# Minibinder variants against a Streptomyces SsgA family regulator

The target was an SsgA family sporulation and cell division regulator from Streptomyces.

Target sequence: MSPDSDRQLEGITRGFVTRSDGERERCDIMLKYSTDDPLVVSLIVSRPRHGSTGWLISRDLLSAGLTGTAGIGDITVEPVAEQSKKLRVLLRIRNKVGEAHIHIDHQALLLYLQRSHAMMPFGSEAQTRQADAELDQLLDEDQDPPVAR

Starting binder sequence: MSKKLKELQKMIDQIEKDIKEGVYDALLFLMALKQFFKRLEAAKDEKKQEKILLIAKKLFEEYEEAKENAQ

The predicted pose of the binder on its target:
Amino acid sequence: MSPDSDRQLEGITRGFVTRSDGERERCDIMLKYSTDDPLVVSLIVSRPRHGSTGWLISRDLLSAGLTGTAGIGDITVEPVAEQSKKLRVLLRIRNKVGEAHIHIDHQALLLYLQRSHAMMPFGSEAQTRQADAELDQLLDEDQDPPVAR
Amino acid sequence: MSKKLKELQKMIDQIEKDIKEGVYDALLFLMALKQFFKRLEAAKDEKKQEKILLIAKKLFEEYEEAKENAQ
Repeated sequence: MSPDSDRQLEGITRGFVTRSDGERERCDIMLKYSTDDPLVVSLIVSRPRHGSTGWLISRDLLSAGLTGTAGIGDITVEPVAEQSKKLRVLLRIRNKVGEAHIHIDHQALLLYLQRSHAMMPFGSEAQTRQADAELDQLLDEDQDPPVAR
Repeated sequence: MSKKLKELQKMIDQIEKDIKEGVYDALLFLMALKQFFKRLEAAKDEKKQEKILLIAKKLFEEYEEAKENAQ
């Protein structure tokens, strides 16, 4: 488990989605990170009546969104404070159909990102990506490009 | 230094002490509070300053809870 656990990180927390009528629908949030794709976190939202939906989100964007409004294109991340409640992170994802509003527990996301930093320090990804790209060129494989920040 | 900045600096000082003494690995909490410190310094509007400090206080509560749960 040691070599594979040093390359993969999964986290599960609770959250909710805000519907267009303002109602909140509870969901499970799964986060997946791999040092093979070091710039992105896979976010999977599972709702009882709507199944699972996934996105690839910049790790730097999620980190920036812990402390203020951060956004690139159709995705924004920001902390949300309400009276007498714990902090959340609001992820807004806009597409052709509409806009998804996903609330993630702030502490859970922060601790997850801290664990990912221990695996791949923020800012070191370019050197690791360069090394991985050199190996992949030797293997002559196609690459999934990372989301740049 | 304003009262709000001094309050936030106290939180940062506590986390830095805990890291130095090996009490708890709090790197991202520290990085986040330092970002709030920078944003508070730059904010001219009092309503914005109050919001930044409120969020920073809730972040520090997260830190204290995480530290307690790890003990």

Every structure and change in binding described here was computed, not measured.

## The start of binder helix 2 and its target-facing side

In trial 1, under the binder mutation Ala26→Gly, predicted affinity for the target fell sharply. Ala26, in the loop before helix 2, had only grazed target Gln114, yet the glycine variant could not be placed on the target with confidence. Glycine makes a backbone more flexible, which may have unsettled the loop. The starting design remained the template, meaning the best design so far and the basis of the next mutation.

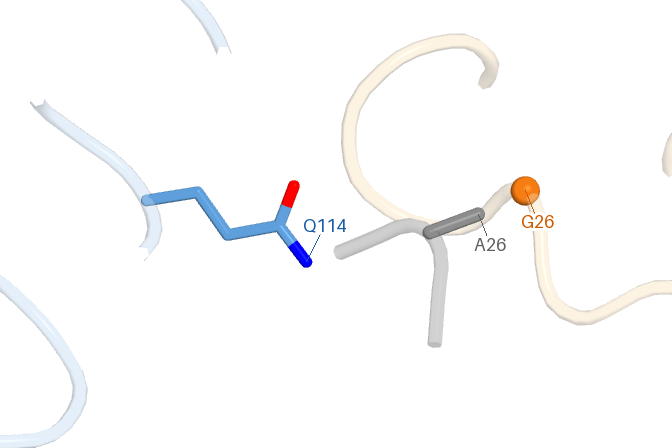
Binder Ala26→Gly beside target Gln114, with the old side chain in gray, the new one in orange and the target's residues in blue. The close-ups each come from a single predicted structure, whose polar contacts are dashed; a bond that most other predictions lack is treated as absent in the text.

With Leu27→Glu in trial 2, affinity was expected to decrease greatly. Near the start of helix 2, binder Leu27 had rested against target His117 and made a backbone hydrogen bond to target Gln114. The variant had no reliable binding position, perhaps because a charged carboxylate was a poor substitute for a nonpolar surface against the histidine ring. Leucine stayed.

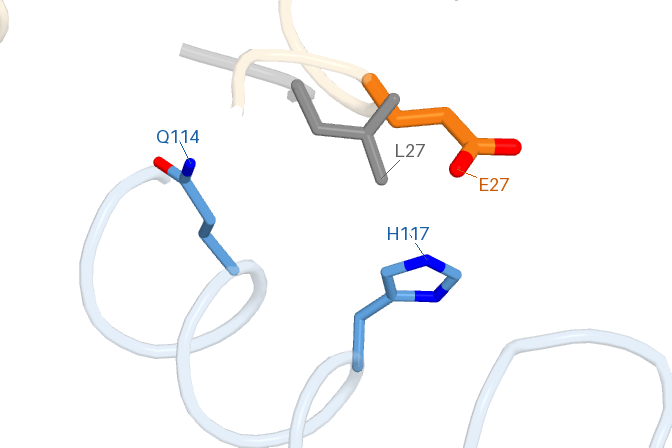
Binder Leu27→Glu with target Gln114 and His117.

Checked in silico, Phe36→His in trial 3 looked like a major downgrade. Farther along helix 2, binder Phe36 had packed against target Thr67, whereas histidine left the complex uncertain. Its smaller, more polar ring probably covered the threonine less well, and it was not kept.

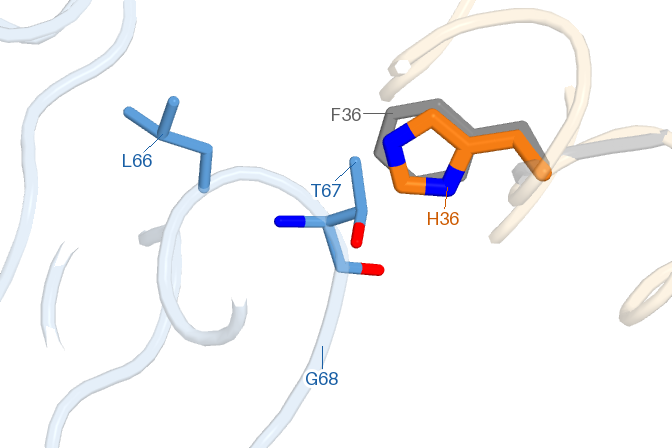
Binder Phe36→His, laid onto the earlier design's pose, with target Leu66, Thr67 and Gly68.

## Binder helix 3 and the loop beside target Gln114

Under Lys58→Leu in trial 4, modelled affinity went up. On helix 3, binder Lys58 had lain against target Ala81 and Leu87 and hydrogen-bonded to the backbone of target Lys85. Leucine gave up that bond and packed against target Ser84, Lys85 and Leu87. Nonpolar packing on these strands seemed to be worth more than a bond from a charged side chain. Leu58 entered the template.

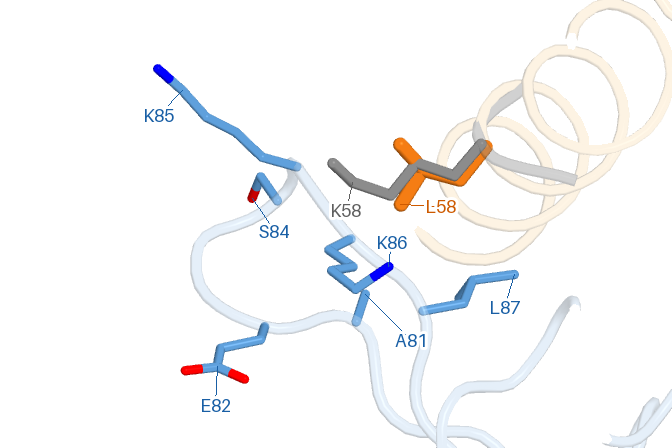
Binder Lys58→Leu with target Ala81, Ser84, Lys85 and Leu87.

With Ala26→Asn in trial 5, affinity was predicted to drop steeply. The binder loop's light touch on target Gln114 gave way to a complex with no dependable arrangement. Since both a smaller and a larger residue had fared badly, alanine probably suited the local shape of the loop, and it was retained.

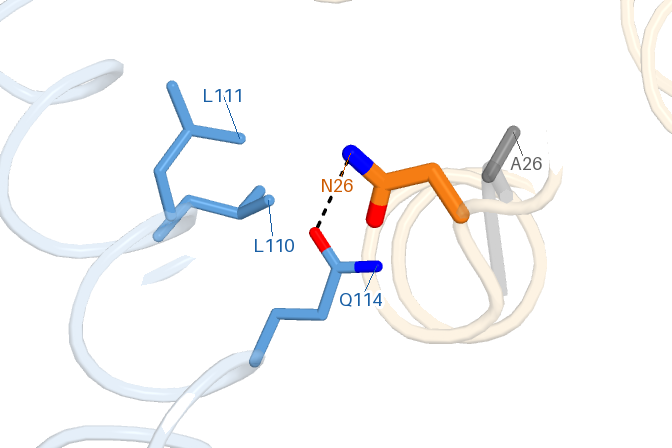
Binder Ala26→Asn with target Leu110, Leu111 and Gln114.

In silico, Glu62→Lys in trial 6 looked like a severe downgrade. Binder Glu62, on helix 3, had touched target Leu87, His106 and Gln107, with a hydrogen bond to the histidine and a backbone hydrogen bond to the glutamine. No convincing complex emerged with lysine, which reversed the charge and could not accept a hydrogen bond through its side chain. Either difference could have mattered, and Glu62 stayed.

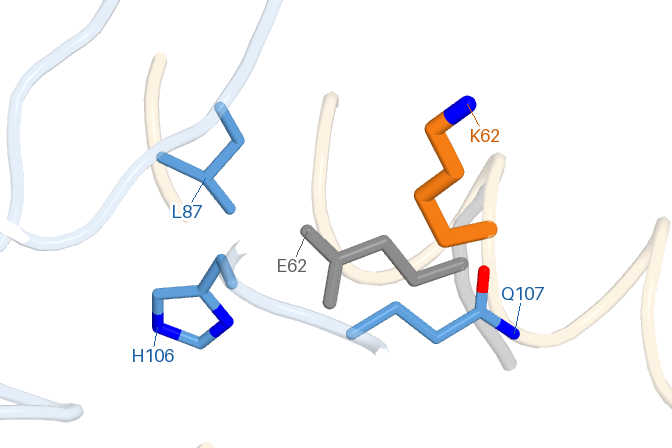
Binder Glu62→Lys with target Leu87, His106 and Gln107.

Under Glu65→Asn in trial 7, computed affinity went far down, so the template was unchanged. Both the old and the new residue at this helix 3 position merely brushed target Gln107, and the contacts did not explain the result. Asparagine's weaker tendency to form a helix was one possible cause.

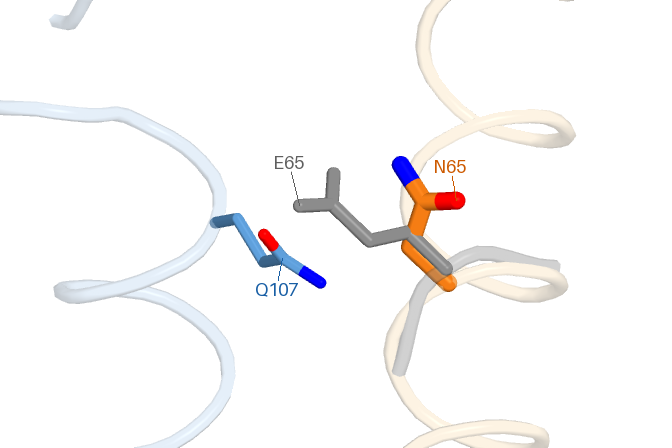
Binder Glu65→Asn with target Gln107.

With Leu58→Gln in trial 8, a large decrease in affinity was expected. Binder Leu58 had sat against target Ser84, Lys85 and Leu87, but the glutamine variant could not be positioned reliably. Glutamine is similar in bulk but polar, which supported the inference that this patch preferred a nonpolar partner. Leu58 remained.

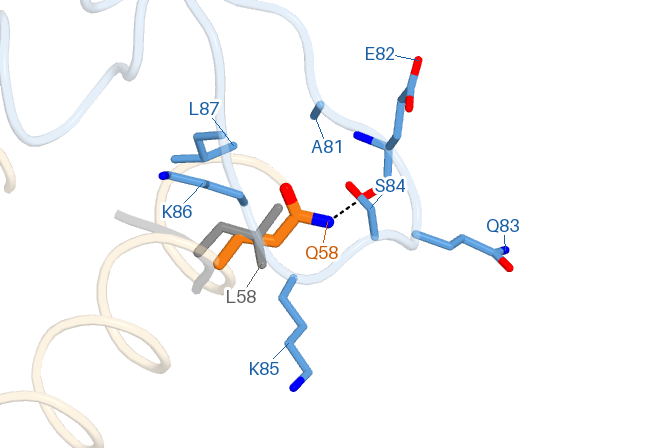
Binder Leu58→Gln with the target stretch from Ala81 to Leu87.

Checked computationally, Glu62→Leu in trial 9 appeared much worse and was set aside. Leucine offered nonpolar surface, but it could not reproduce the hydrogen bond from binder Glu62 to target His106, and the binder's placement became uncertain. The chemistry that suited binder position 58 apparently did not carry over one helical turn along.

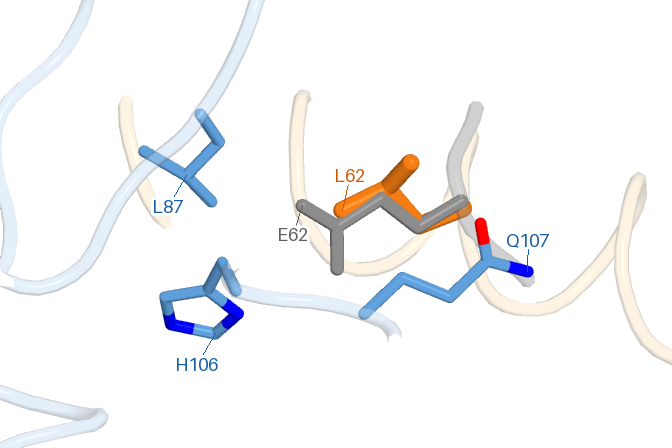
Binder Glu62→Leu with target Leu87, His106 and Gln107.

## The surface around target His106, Leu87 and Thr67

Under Leu59→Thr in trial 10, predicted affinity rose sharply. Binder Leu59, on helix 3, had made only glancing contact with target Leu87, His106 and Leu110. Threonine packed against target His106, and over on helix 2, binder Arg39 gained a hydrogen bond to target Thr67. The smaller side chain may have let both helices settle more comfortably on the target. Thr59 joined Leu58 in the template.

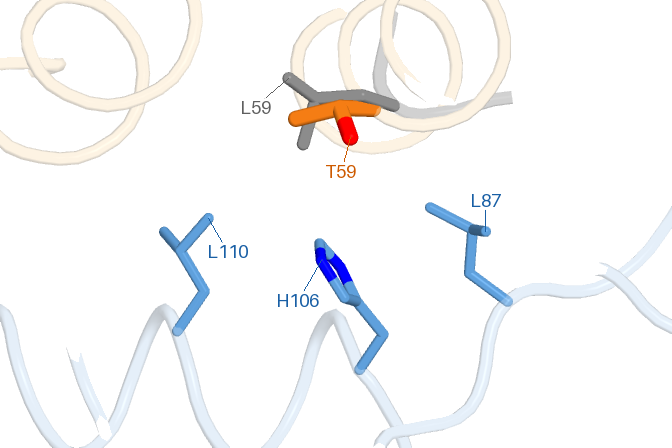
Binder Leu59→Thr with target Leu87, His106 and Leu110.

With Thr59→Arg in trial 11, affinity was expected to fall a long way. Where binder Thr59 had fitted against target His106, arginine yielded no trustworthy complex. A long, charged side chain was probably hard to accommodate among the nearby target leucines, and threonine was kept.

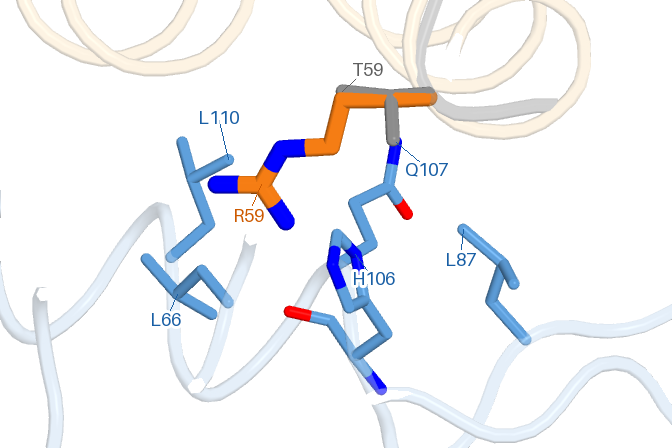
Binder Thr59→Arg, laid onto the earlier design's pose, with target Leu66, Leu87, His106, Gln107 and Leu110.

In silico, Ile55→Arg in trial 12 looked like a large downgrade. Binder Ile55, on helix 3, had covered target Pro79 and Leu87, both nonpolar strand residues. The arginine variant had no well-defined binding position, plausibly because burying a charge against this patch was costly. Ile55 stayed.

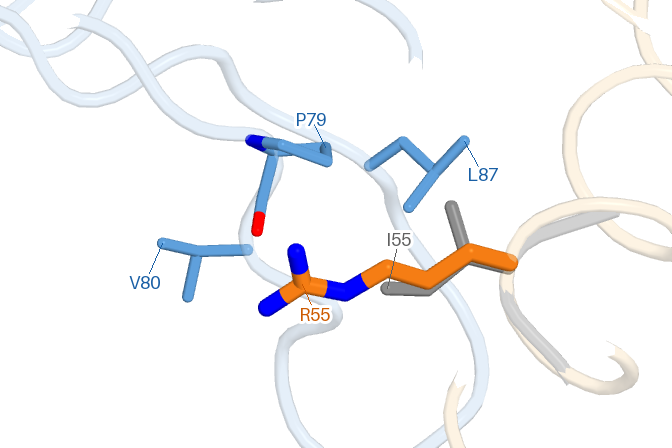
Binder Ile55→Arg, laid onto the earlier design's pose, with target Pro79, Val80 and Leu87.

Under Arg39→Asn in trial 13, modelled affinity increased. From helix 2, binder Arg39 had hydrogen-bonded to both the backbone and the side chain of target Thr67, while lying against that residue and target Gly68. Asparagine kept only the bond to the backbone, so the contacts alone did not explain the gain. A short, neutral side chain may have made that bond at a lower cost in lost mobility. Asn39 was carried forward with Leu58 and Thr59.

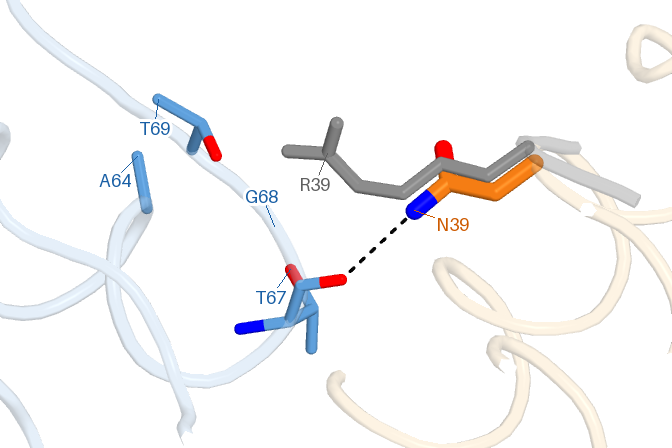
Binder Arg39→Asn with target Ala64, Thr67, Gly68 and Thr69.

With Thr59→Trp in trial 14, affinity was predicted to decrease markedly. Tryptophan kept the contact with target His106, reached target Leu66, Thr67, Leu87 and Leu110, and hydrogen-bonded to the backbone of target Leu66. Elsewhere, however, binder Leu27 and Leu28 lost their backbone bonds to target Gln114, and binder Phe29 came away from target Leu111. The bulky ring seemed to have levered helix 2 out of place. Threonine, the smallest residue tried here, remained in the template.

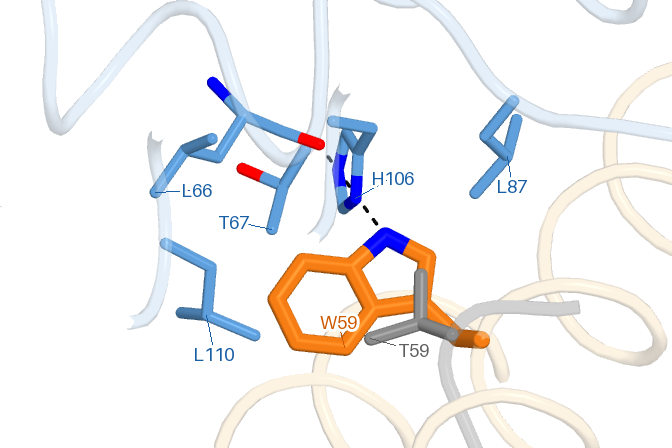
Binder Thr59→Trp with target Leu66, Thr67, Leu87, His106 and Leu110.

## The target's helices and neighbouring strands

Checked in silico, Asp25→Asn in trial 15 looked like a wash. In the binder loop, Asp25 had made a backbone hydrogen bond to target Gln114, whereas asparagine only skimmed that residue. Neither the negative charge nor this particular bond appeared essential. With no clear gain, the template kept Asp25.

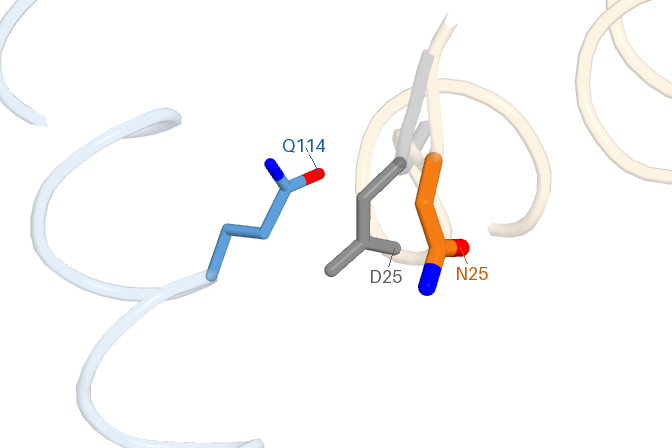
Binder Asp25→Asn with target Gln114.

Under Ile55→Tyr in trial 16, computed affinity held about steady. Tyrosine preserved the packing against target Pro79 and Leu87, extended it to target Val80 and Ala81, and hydrogen-bonded to the alanine's backbone. The site seemed to accept an aliphatic or an aromatic residue, although the added contacts brought no evident benefit. Ile55 was retained.

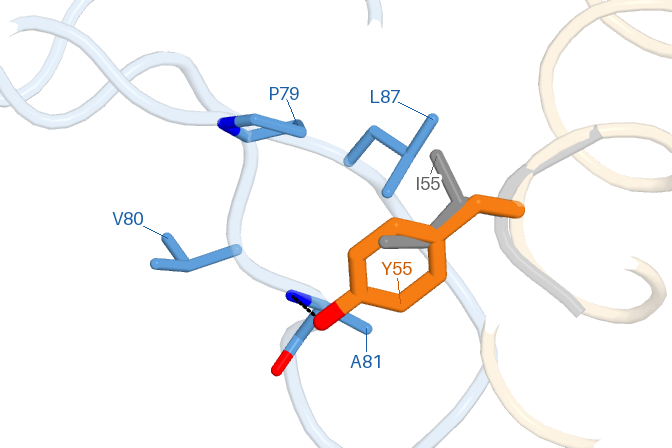
Binder Ile55→Tyr with target Pro79, Val80, Ala81 and Leu87.

With Gln35→Pro in trial 17, a steep loss of affinity was expected. Binder Gln35 had leaned on target Thr67, but proline made no consistent target contact. Binder Asp25 and Leu27 lost their backbone bonds to target Gln114, and the leucine also left target His117. Meanwhile, binder Met31 met target His117 and binder Ala32 met target Leu110. Proline lacks the backbone NH that a helix relies on, so it probably distorted helix 2. It was not adopted.

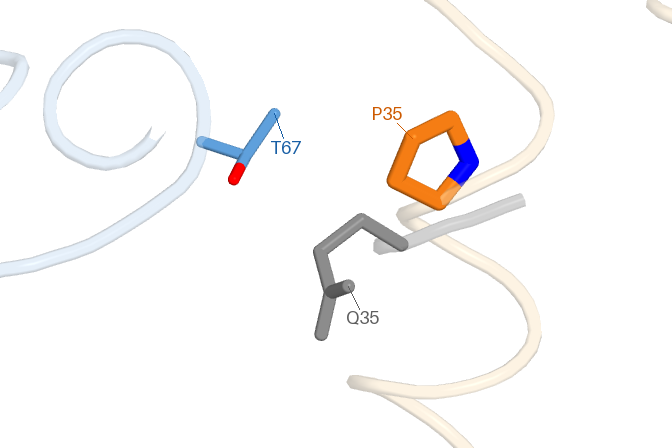
Binder Gln35→Pro with target Thr67.

In silico, Glu62→Phe in trial 18 looked like a heavy downgrade. The ring lay against target Gln107 and Leu111, but the hydrogen bonds to target His106 and Gln107 were gone. So were the backbone bonds from binder Asp25, Leu27 and Leu28 to target Gln114. Lysine, leucine and phenylalanine all lacked a side-chain hydrogen bond acceptor, which may have been why glutamate kept its place.

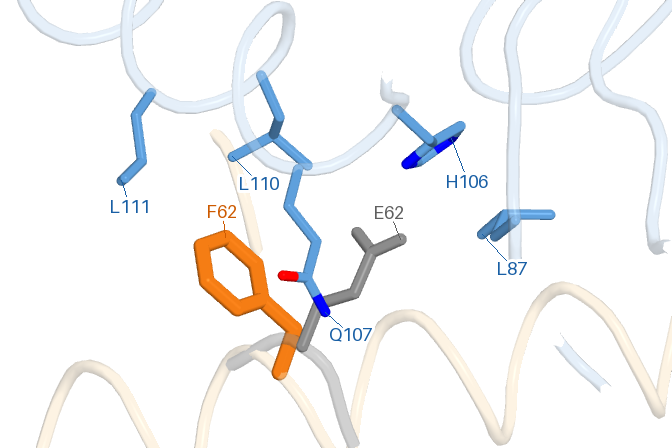
Binder Glu62→Phe with target Leu87, His106, Gln107, Leu110 and Leu111.

## The interface as a whole

The best design of the series was the template from trial 13, carrying Arg39→Asn, Lys58→Leu and Leu59→Thr. It ranked far above the start, and its interface was predicted with confidence.

Final binder sequence: MSKKLKELQKMIDQIEKDIKEGVYDALLFLMALKQFFKNLEAAKDEKKQEKILLIAKLTFEEYEEAKENAQ

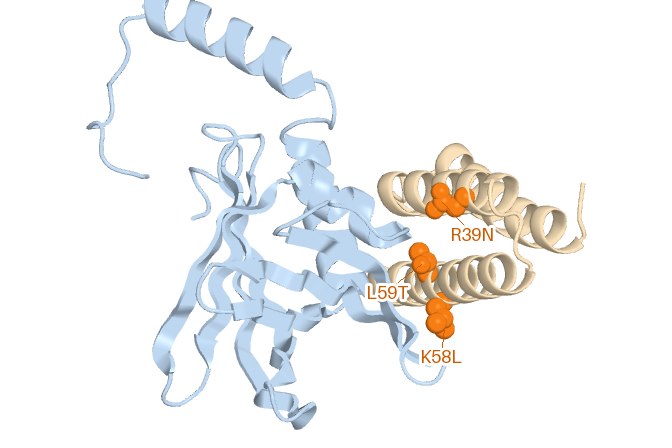
The whole final complex, with the target in pale blue, the binder in pale orange and the side chains that differ from the start as orange spheres.

On binder helix 2, the predictions favored a nonpolar face. Binder Leu27, Leu28 and Phe29 together covered target Leu110, Leu111, Leu113, His117 and Phe122, although only Leu27 was varied. Binder residues 25, 27 and 28 made backbone hydrogen bonds to target Gln114. Around target Thr67, the favored binder residues were a helix-compatible glutamine at 35, a nonpolar ring at 36 and a short, neutral hydrogen-bonding side chain at 39.

On binder helix 3, the predictions favored isoleucine or tyrosine at 55 and leucine at 58, against the strands around target Leu87. Target His106 was best matched by a small threonine at binder position 59 and a hydrogen-bonding glutamate at 62. At the ends of this face, binder Leu54 touched target Ser84 and binder Ala66 touched target Leu111, but neither was varied.

The predictions disfavored arginine at binder position 55, a polar residue at 58, bulk at 59 and every replacement tried at 62. They also went against glutamate at 27, proline at 35 and histidine at 36, and favored keeping binder Ala26 and Glu65 despite their slight contact with the target. Overall, they favored side chains that let both helices sit on the target together over those that added local contacts at the expense of the bonds to target Gln114.